# Mutating a nanobody against a Sphingomonas EthD family reductase

The target is an EthD family reductase from Sphingomonas.

Target sequence: MITVTITYPNVEGATFDWGYYQRVHLPMVGQKLSPFGLTMASVFRGVDTAGGGKPQFIAMCLLTFADEQSGRNAMESEGAGELGKDVAKFTNIQPVVQFNKPID

Starting nanobody, numbered sequentially along the chain: DVQLVESGGGVVQPGGSLRLSCVASGYSVSYFIMGWYRQAPGKEREKVAHIGLSGSTYYADSAKGRFTISRDESKNTVYLQMNSLRPEDTAAYYCRARRLFSGTEYWGQGTLVTVSS

Computed backbone of the complex, before any changes:
Amino acid sequence: MITVTITYPNVEGATFDWGYYQRVHLPMVGQKLSPFGLTMASVFRGVDTAGGGKPQFIAMCLLTFADEQSGRNAMESEGAGELGKDVAKFTNIQPVVQFNKPID
Amino acid sequence: DVQLVESGGGVVQPGGSLRLSCVASGYSVSYFIMGWYRQAPGKEREKVAHIGLSGSTYYADSAKGRFTISRDESKNTVYLQMNSLRPEDTAAYYCRARRLFSGTEYWGQGTLVTVSS
Repeated sequence: MITVTITYPNVEGATFDWGYYQRVHLPMVGQKLSPFGLTMASVFRGVDTAGGGKPQFIAMCLLTFADEQSGRNAMESEGAGELGKDVAKFTNIQPVVQFNKPID
Repeated sequence: DVQLVESGGGVVQPGGSLRLSCVASGYSVSYFIMGWYRQAPGKEREKVAHIGLSGSTYYADSAKGRFTISRDESKNTVYLQMNSLRPEDTAAYYCRARRLFSGTEYWGQGTLVTVSS
């Protein structure tokens, strides 16, 4: 099992079109990545920090795949490349992509 | 940004071998998904192989078992070893560098491979 985190840091001047993200981008994520064994997708809107300050991340997307190779194949696919091109349609934030394993 | 220069193309008989090189400058090849594509006269450009950030490889069906993509970070170079070449492998071969989950991509100018019967 591997979880890919795609995070959108709340940098100065950040913009984020939630309507497009939810109606267009997220369905496309499912379409492009499900062939690679996507087992779970969780998406979060940043609210604030524990101290009441601005969130560090505008949005966080967690994508879980059955195994490490499946997750890497998915993210390196031409479909993921198309998803990467689509990011400019809803945000000026450069997403941070990280591969994560469960603690064992 | 990134400049890519291909070399190693040439004329070879069917069944022969060639090794293509793609030298990158500006950024490390390990920072990109590095790939080889080819375009025969009158045809669309098609993917041949890629090597991912972790070193994982992908091959198109036409290349499996005959071609090997590899990466040498110390020389900032990606290779395509082509064995058992056939006339249908005749094409211009292009190197591509692509960032993970991004629209940013870079292409080389190409190197010509001719497999003459």

All structures and binding effects described here were computed, and none is an experimental finding.

## Design 1: T104I

Versus the starting nanobody, T104I was predicted to bind better. Neither threonine nor isoleucine at this CDR3 position made a steady contact with the target, so the interface did not explain the gain. This variant became the working design.

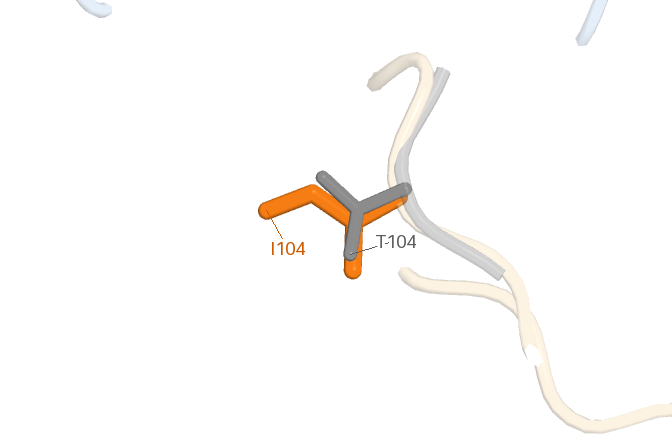
T104I, with no target residue near enough to draw; in all close-ups the old side chain is gray, the new one orange and target residues blue. These views use one predicted model apiece and draw its polar contacts as dashes; the text goes by what most predictions agree on, which may be fewer bonds.

## Design 2: S54R+L100T+F101Y

For predicted binding, S54R+L100T+F101Y was highly beneficial. In CDR2, Ser54 had only grazed the target, whereas Arg54 formed a salt bridge with target Glu68 and lay against target Arg72, despite their like charges. In CDR3, Thr100 kept the leucine's contact with target Met75 and added a hydrogen bond to its backbone.

Phe101 had occupied a hydrophobic pocket formed by the target's strand residues Ile6 and Val97 and helical residues Met75, Leu83 and Val87. Tyr101 kept those contacts, and its hydroxyl hydrogen-bonded to target His25. Elsewhere, binder Ser56 switched its hydrogen bond from target Gln69 to Glu76, and the backbone of binder Leu53 let go of Glu76. This comparison could not apportion the credit among the mutations, and all three were carried into the working design.

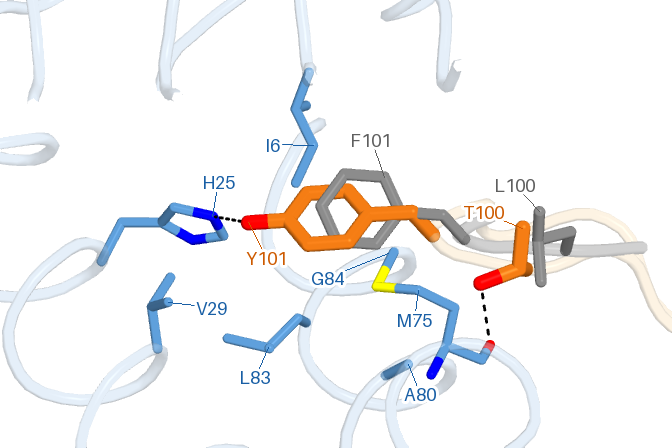
F101Y and L100T, with target Ile6, His25, Met75 and Leu83.

## Design 3: R54S+Y101K+S102I

Following R54S+Y101K+S102I, the target was expected to be bound far more weakly than by the working design. The complex could not be modelled reliably, so any explanation rests on the old contacts. Serine could not replace the CDR2 salt bridge to target Glu68, and lysine would bring a charge into the hydrophobic pocket. Binder Ser102 had touched the target only lightly. The mutations were discarded.

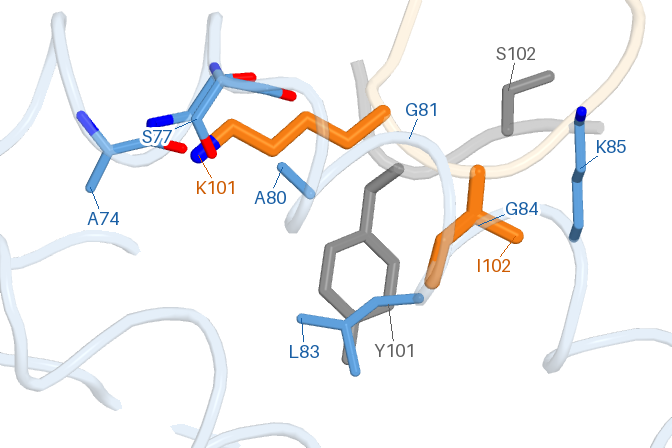
Y101K and S102I overlaid on the working design's pose, with target Met75, Leu83, Gly84 and Lys85.

## Design 4: G52S+R54D+Y101L

In the G52S+R54D+Y101L variant, predicted recognition of the target was much poorer, and the binding mode was uncertain. Aspartate at binder position 54 would face target Glu68 with the same charge, and leucine would remove both ring and hydroxyl from the pocket. Either could have contributed, as could the added side chain at CDR2 position 52, beside target Glu76. None was kept.

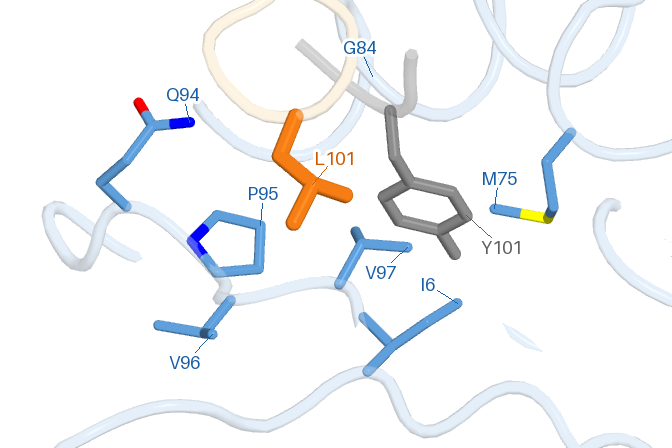
Y101L overlaid on the working design's pose, with target Ile6, Met75, Pro95 and Val97.

## Design 5: G52H

On a first look, G52H seemed to hurt predicted binding badly, and the nanobody had no dependable placement. Its Gly52 had just brushed target Glu76. I would infer that there was little room for a ring there, or that CDR2 needed the backbone freedom of glycine. The glycine stayed.

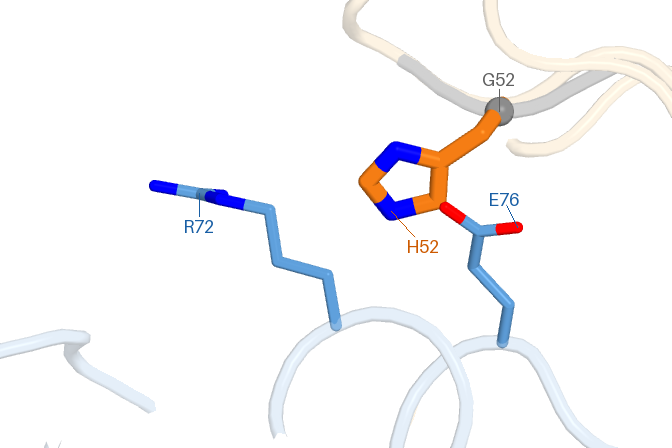
G52H, with target Arg72 and Glu76.

## Design 6: R54L+R96E+S102D

Versus the working design, R54L+R96E+S102D was predicted to bind far worse, with no trustworthy model of the complex. Binder Arg54 and CDR3 Arg96 had paired with target Glu68 and Glu78, respectively. The mutations removed both positive charges and added acidic groups against an already acidic surface. Glu96 might have suited nearby target Lys85, but any such benefit did not rescue the combination, which was dropped.

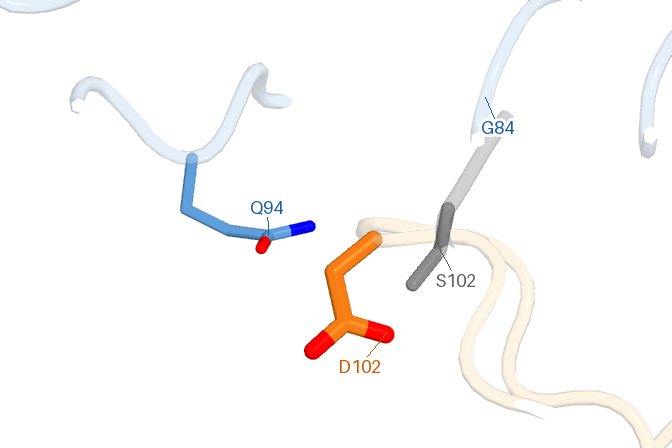
S102D overlaid on the working design's pose, with target Gly84 and Gln94.

## Design 7: Y101F

For predicted binding, Y101F was harmful. The phenyl ring still filled the pocket between target Ile6, Met75, Leu83 and Val97, but it no longer reached target His25. Binder His50 and Ser56 also lost their contacts with target Glu76, while the binder's Leu53 backbone regained its bond there. This reversion isolated the tyrosine hydroxyl and suggested that it accounted for some of the gain in design 2. Tyr101 was retained.

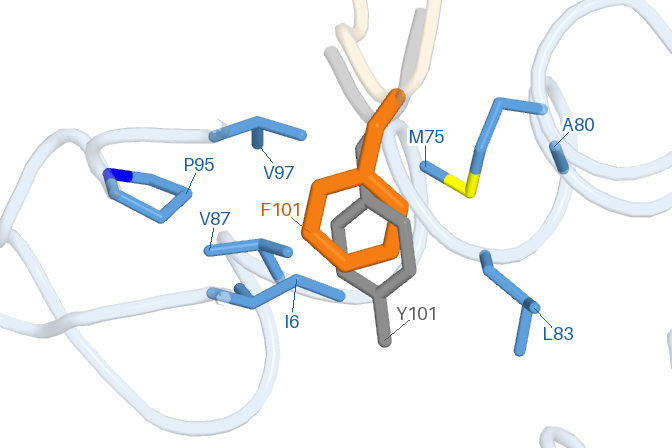
Y101F, with target Ile6, Met75, Leu83, Val87 and Val97.

## Design 8: Y101L

Following Y101L, the target was expected to be bound much less well. Leucine still touched target Ile6, Met75, Leu83 and Val97, but it reached neither His25 nor Val87. The penalty exceeded that for phenylalanine, which suggested that the pocket rewarded the size and shape of an aromatic ring as well as the hydroxyl. The mutation was not adopted.

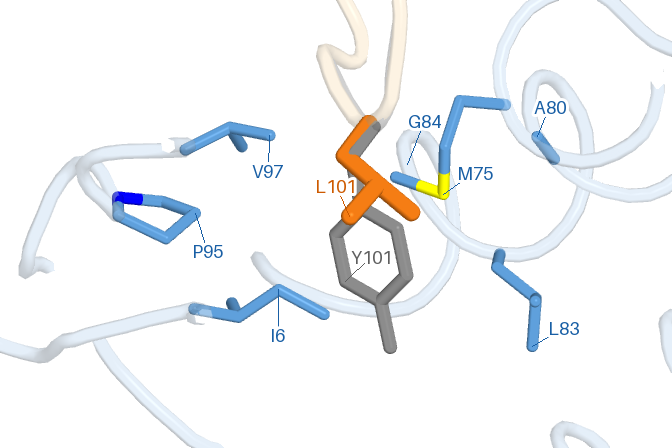
Y101L, with target Ile6, Met75, Leu83 and Val97.

## Design 9: R96H

In the R96H variant, computed recognition was far poorer. Binder Arg96 had formed a salt bridge with target Glu78, whereas the shorter, mostly neutral histidine made no lasting contact. Binder Arg98 lost its own bridge to Glu78 too. A new backbone hydrogen bond between binder Gly103 and target Gly84 did not compensate. Pairing with Glu78 apparently mattered more than avoiding the like charge of target Lys85, and Arg96 stayed.

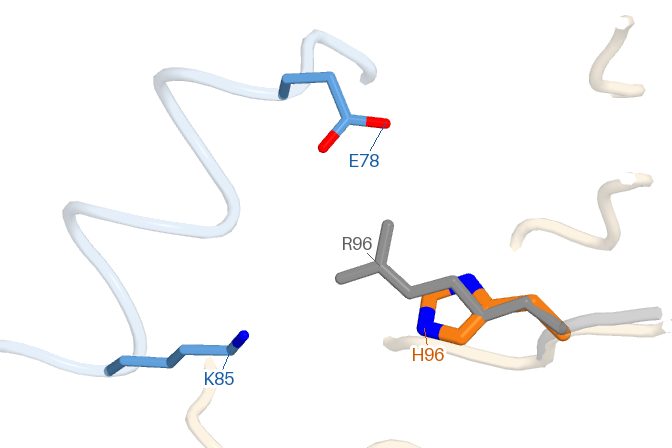
R96H, with target Glu78 and Lys85.

## Design 10: V29I+G52S+T100L

At first pass, V29I+G52S+T100L looked very damaging to predicted binding. CDR1 position 29 stayed clear of the target, and binder Ser52 skimmed target Glu76 much as glycine had. Binder Leu100 touched target Met75, Glu76, Val97 and Phe99, but could not make the threonine's hydrogen bond to the Met75 backbone. Framework residues Tyr37 and Lys47 also lost their close packing with target Glu78. The missing hydrogen bond was a plausible cause, though it was not isolated, and the set was discarded.

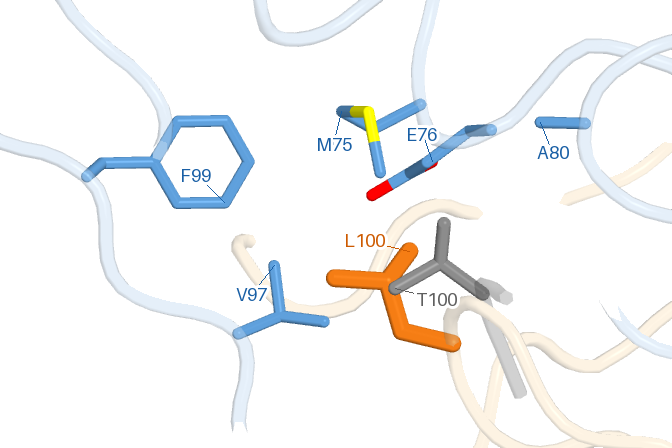
T100L, with target Met75, Glu76, Val97 and Phe99.

## Design 11: R54Q+Y101R+S102N

Versus the working design, R54Q+Y101R+S102N was predicted to bind far more weakly, and its position on the target was unresolved. Glutamine in CDR2 lacked the charge to pair with target Glu68, and arginine in CDR3 would have to bury its charge among hydrophobic side chains. The effect of binder Asn102 could not be separated from these. The working design stood.

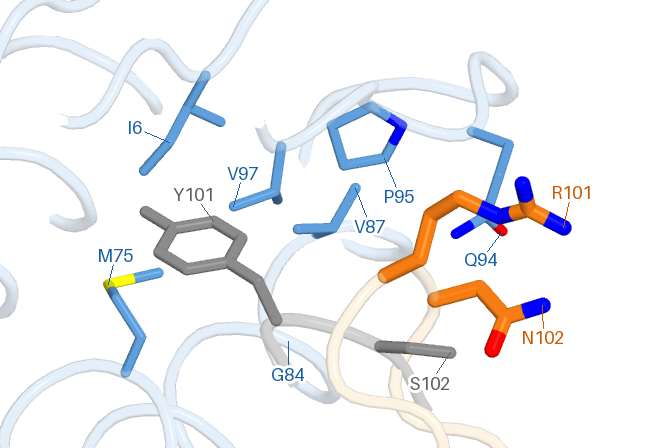
Y101R and S102N overlaid on the working design's pose, with target Ile6, Met75, Val87, Gln94 and Val97.

## Design 12: H50Y

For modelled binding, H50Y was very harmful. CDR2 His50 had rested against target Glu76, but the larger tyrosine hardly met it. Binder Ser56 lost its hydrogen bond to Glu76, although the Leu53 backbone gained one, and binder Arg98 lost its salt bridge to target Glu78. The extra bulk probably disturbed the fit around both glutamates. His50 was kept.

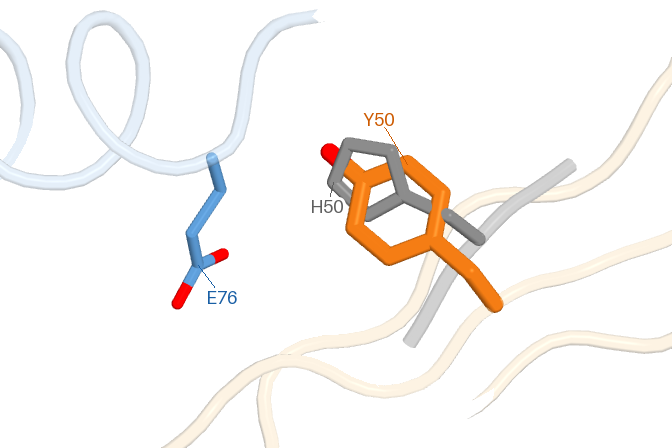
H50Y, with target Glu76.

## Design 13: S102A

Following S102A, the target was expected to be bound less well. Binder Ser102 had lightly touched target Gly81, Gly84, Lys85 and Gln94, and alanine lost only the brush with Gln94. So small a change in contacts did not readily explain the result, though the hydroxyl may have helped shape CDR3. Serine remained.

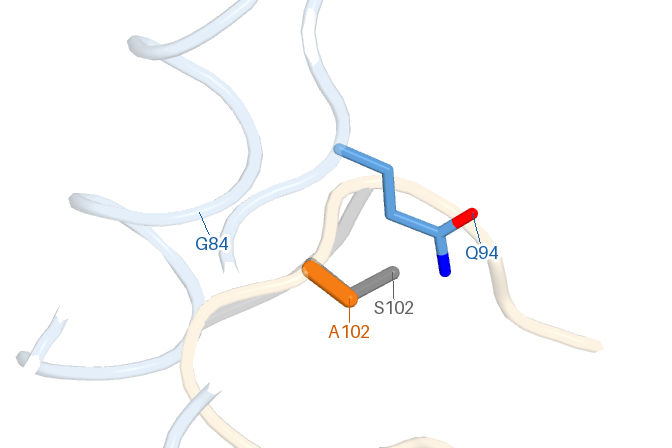
S102A, with target Gly84 and Gln94.

## Design 14: G52Y+Y101M+E105Y

In the G52Y+Y101M+E105Y variant, predicted recognition was much poorer, and no convincing complex emerged. Tyrosine put a ring at binder position 52, where histidine had already fared badly. Methionine offered the pocket neither a ring nor a hydroxyl for target His25, and replacing CDR3 Glu105 removed a salt bridge to target Lys85. The blame could not be divided, and none was carried forward.

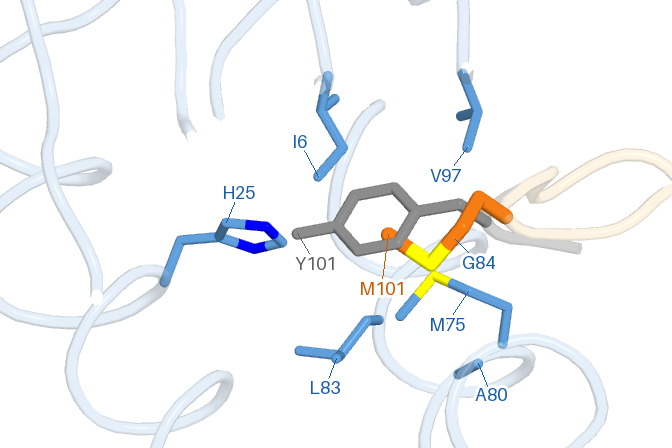
Y101M, with target Ile6, His25, Met75, Leu83 and Val97.

## Design 15: R98K

On a quick reading, R98K seemed to cut predicted binding sharply, leaving the docking in doubt. CDR3 Arg98 had hydrogen-bonded to the backbone of target Glu76 and Ser77 while forming a salt bridge with Glu78. Lysine kept the charge, so what was missing was presumably the reach and the multiple hydrogen-bond donors of the guanidinium group. Arg98 stayed.

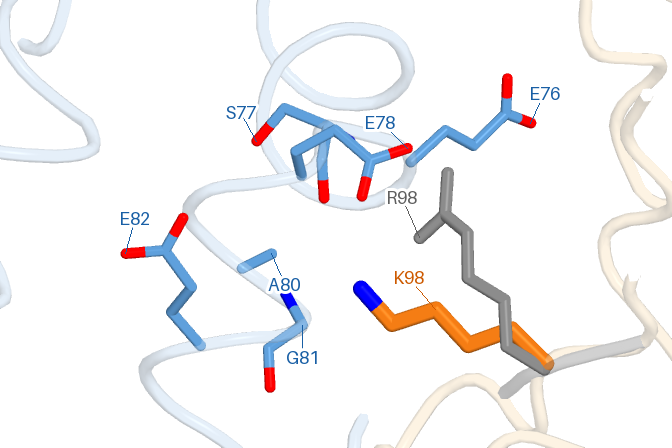
R98K overlaid on the working design's pose, with target Glu76, Ser77 and Glu78.

## Design 16: I33N+S56F+E105W

Versus the working design, I33N+S56F+E105W was predicted to bind much worse, and the nanobody could not be placed with any certainty. CDR1 Ile33 had lain against target Glu76, CDR2 Ser56 had hydrogen-bonded to it, and CDR3 Glu105 had paired with target Lys85. Each replacement was chemically ill suited to the old role, so any of them might have contributed. All were dropped.

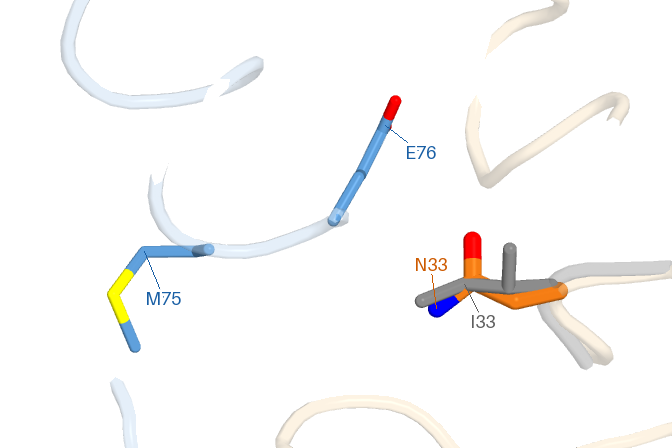
I33N overlaid on the working design's pose, with target Met75 and Glu76.

## Design 17: G52S+R54S+Y101F

For predicted binding, G52S+R54S+Y101F was severely harmful, and the modelled arrangement was unreliable. Y101F alone had cost less, so the CDR2 mutations probably added to the damage. Losing the salt bridge to target Glu68 was a likely reason, but the serine at binder position 52 could not be ruled out. The working design was unchanged.

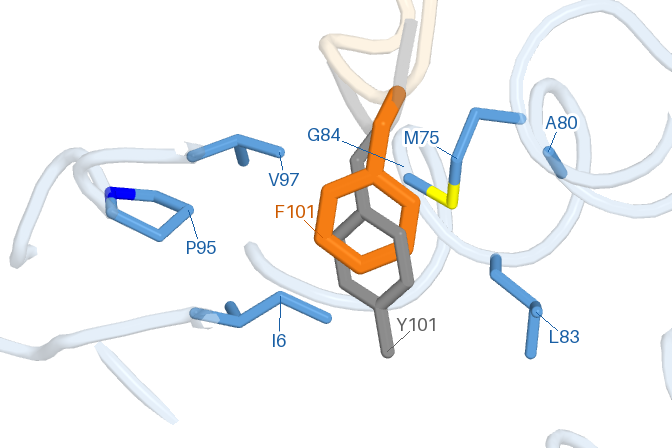
Y101F, with target Ile6, Met75, Leu83 and Val97.

## Design 18: S102P

Following S102P, the target was expected to be bound far less well. Proline kept only a glancing contact with target Gln94. Binder Thr100 shifted its packing from target Met75 to Glu76 and Ala80, and binder His50 and Ser56 lost hold of Glu76. Proline's constrained backbone, right beside binder Tyr101, may have distorted CDR3. It was not adopted.

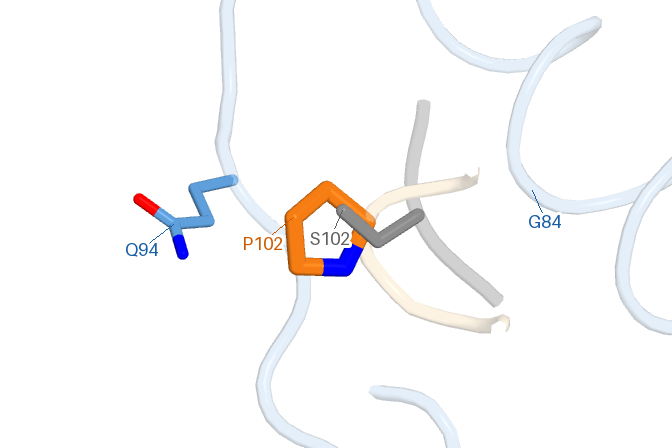
S102P, with target Gly84 and Gln94.

## Design 19: S102Q

In the S102Q variant, predicted recognition was poorer. Glutamine made fuller contact with target Gln94 than serine had, and binder Gly103 gained a backbone hydrogen bond to target Gly84. These added contacts did not explain the decline, and Ser102 was retained.

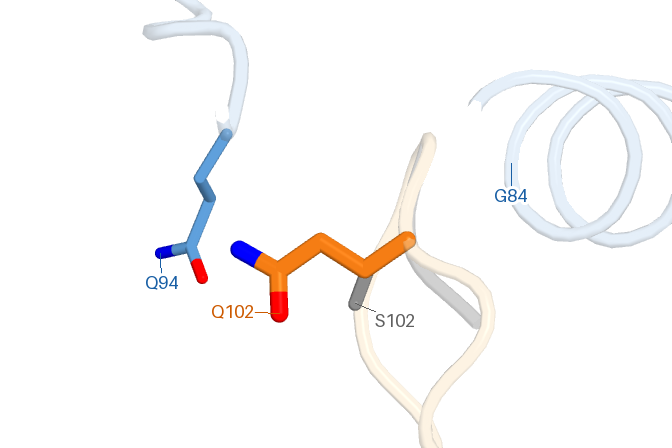
S102Q, with target Gly84 and Gln94.

## What the target wants from a binder

The best nanobody was design 2, carrying S54R+L100T+F101Y+T104I. It was predicted to bind far better than the starting sequence, and its interface was modelled with confidence.

Final sequence: DVQLVESGGGVVQPGGSLRLSCVASGYSVSYFIMGWYRQAPGKEREKVAHIGLRGSTYYADSAKGRFTISRDESKNTVYLQMNSLRPEDTAAYYCRARRTYSGIEYWGQGTLVTVSS

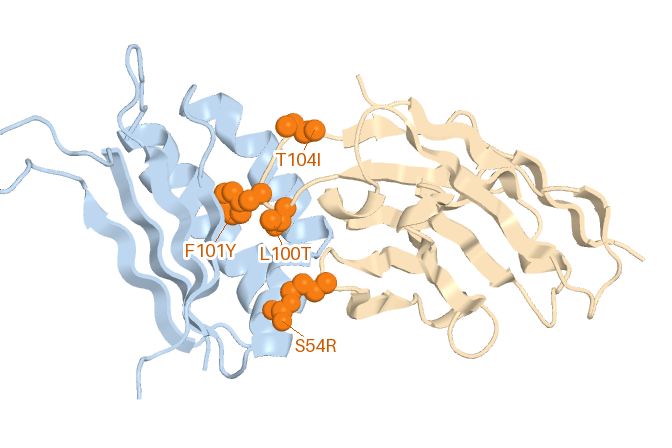
The final complex, with the target pale blue, the binder pale orange and the side chains that differ from the start as orange spheres.

The predictions favored an aromatic residue at binder position 101, in the pocket formed by target Ile6, Met75, Leu83, Val87 and Val97. Tyrosine did best, probably because it also bonded to target His25. Next to it, the favored design had a small hydroxyl-bearing residue, Thr100, bonded to the target's Met75 backbone.

Around the pocket, the predictions favored complementary charges. Target Glu78 engaged binder Arg96, Arg98, Lys47 and Tyr37, and neither histidine at 96 nor lysine at 98 could stand in for arginine. Target Glu76 was held by binder Ile33, His50 and Ser56. Binder Arg54 paired with target Glu68, and binder Glu105 with target Lys85, although those positions were only ever changed alongside others.

The predictions argued against giving up the ring at binder position 101, removing positive charge opposite the target's glutamates, or adding bulk at binder positions 50 and 52. They also favored Gly52, Ser102 and Ile104 in the binder, although these made little or no contact with the target.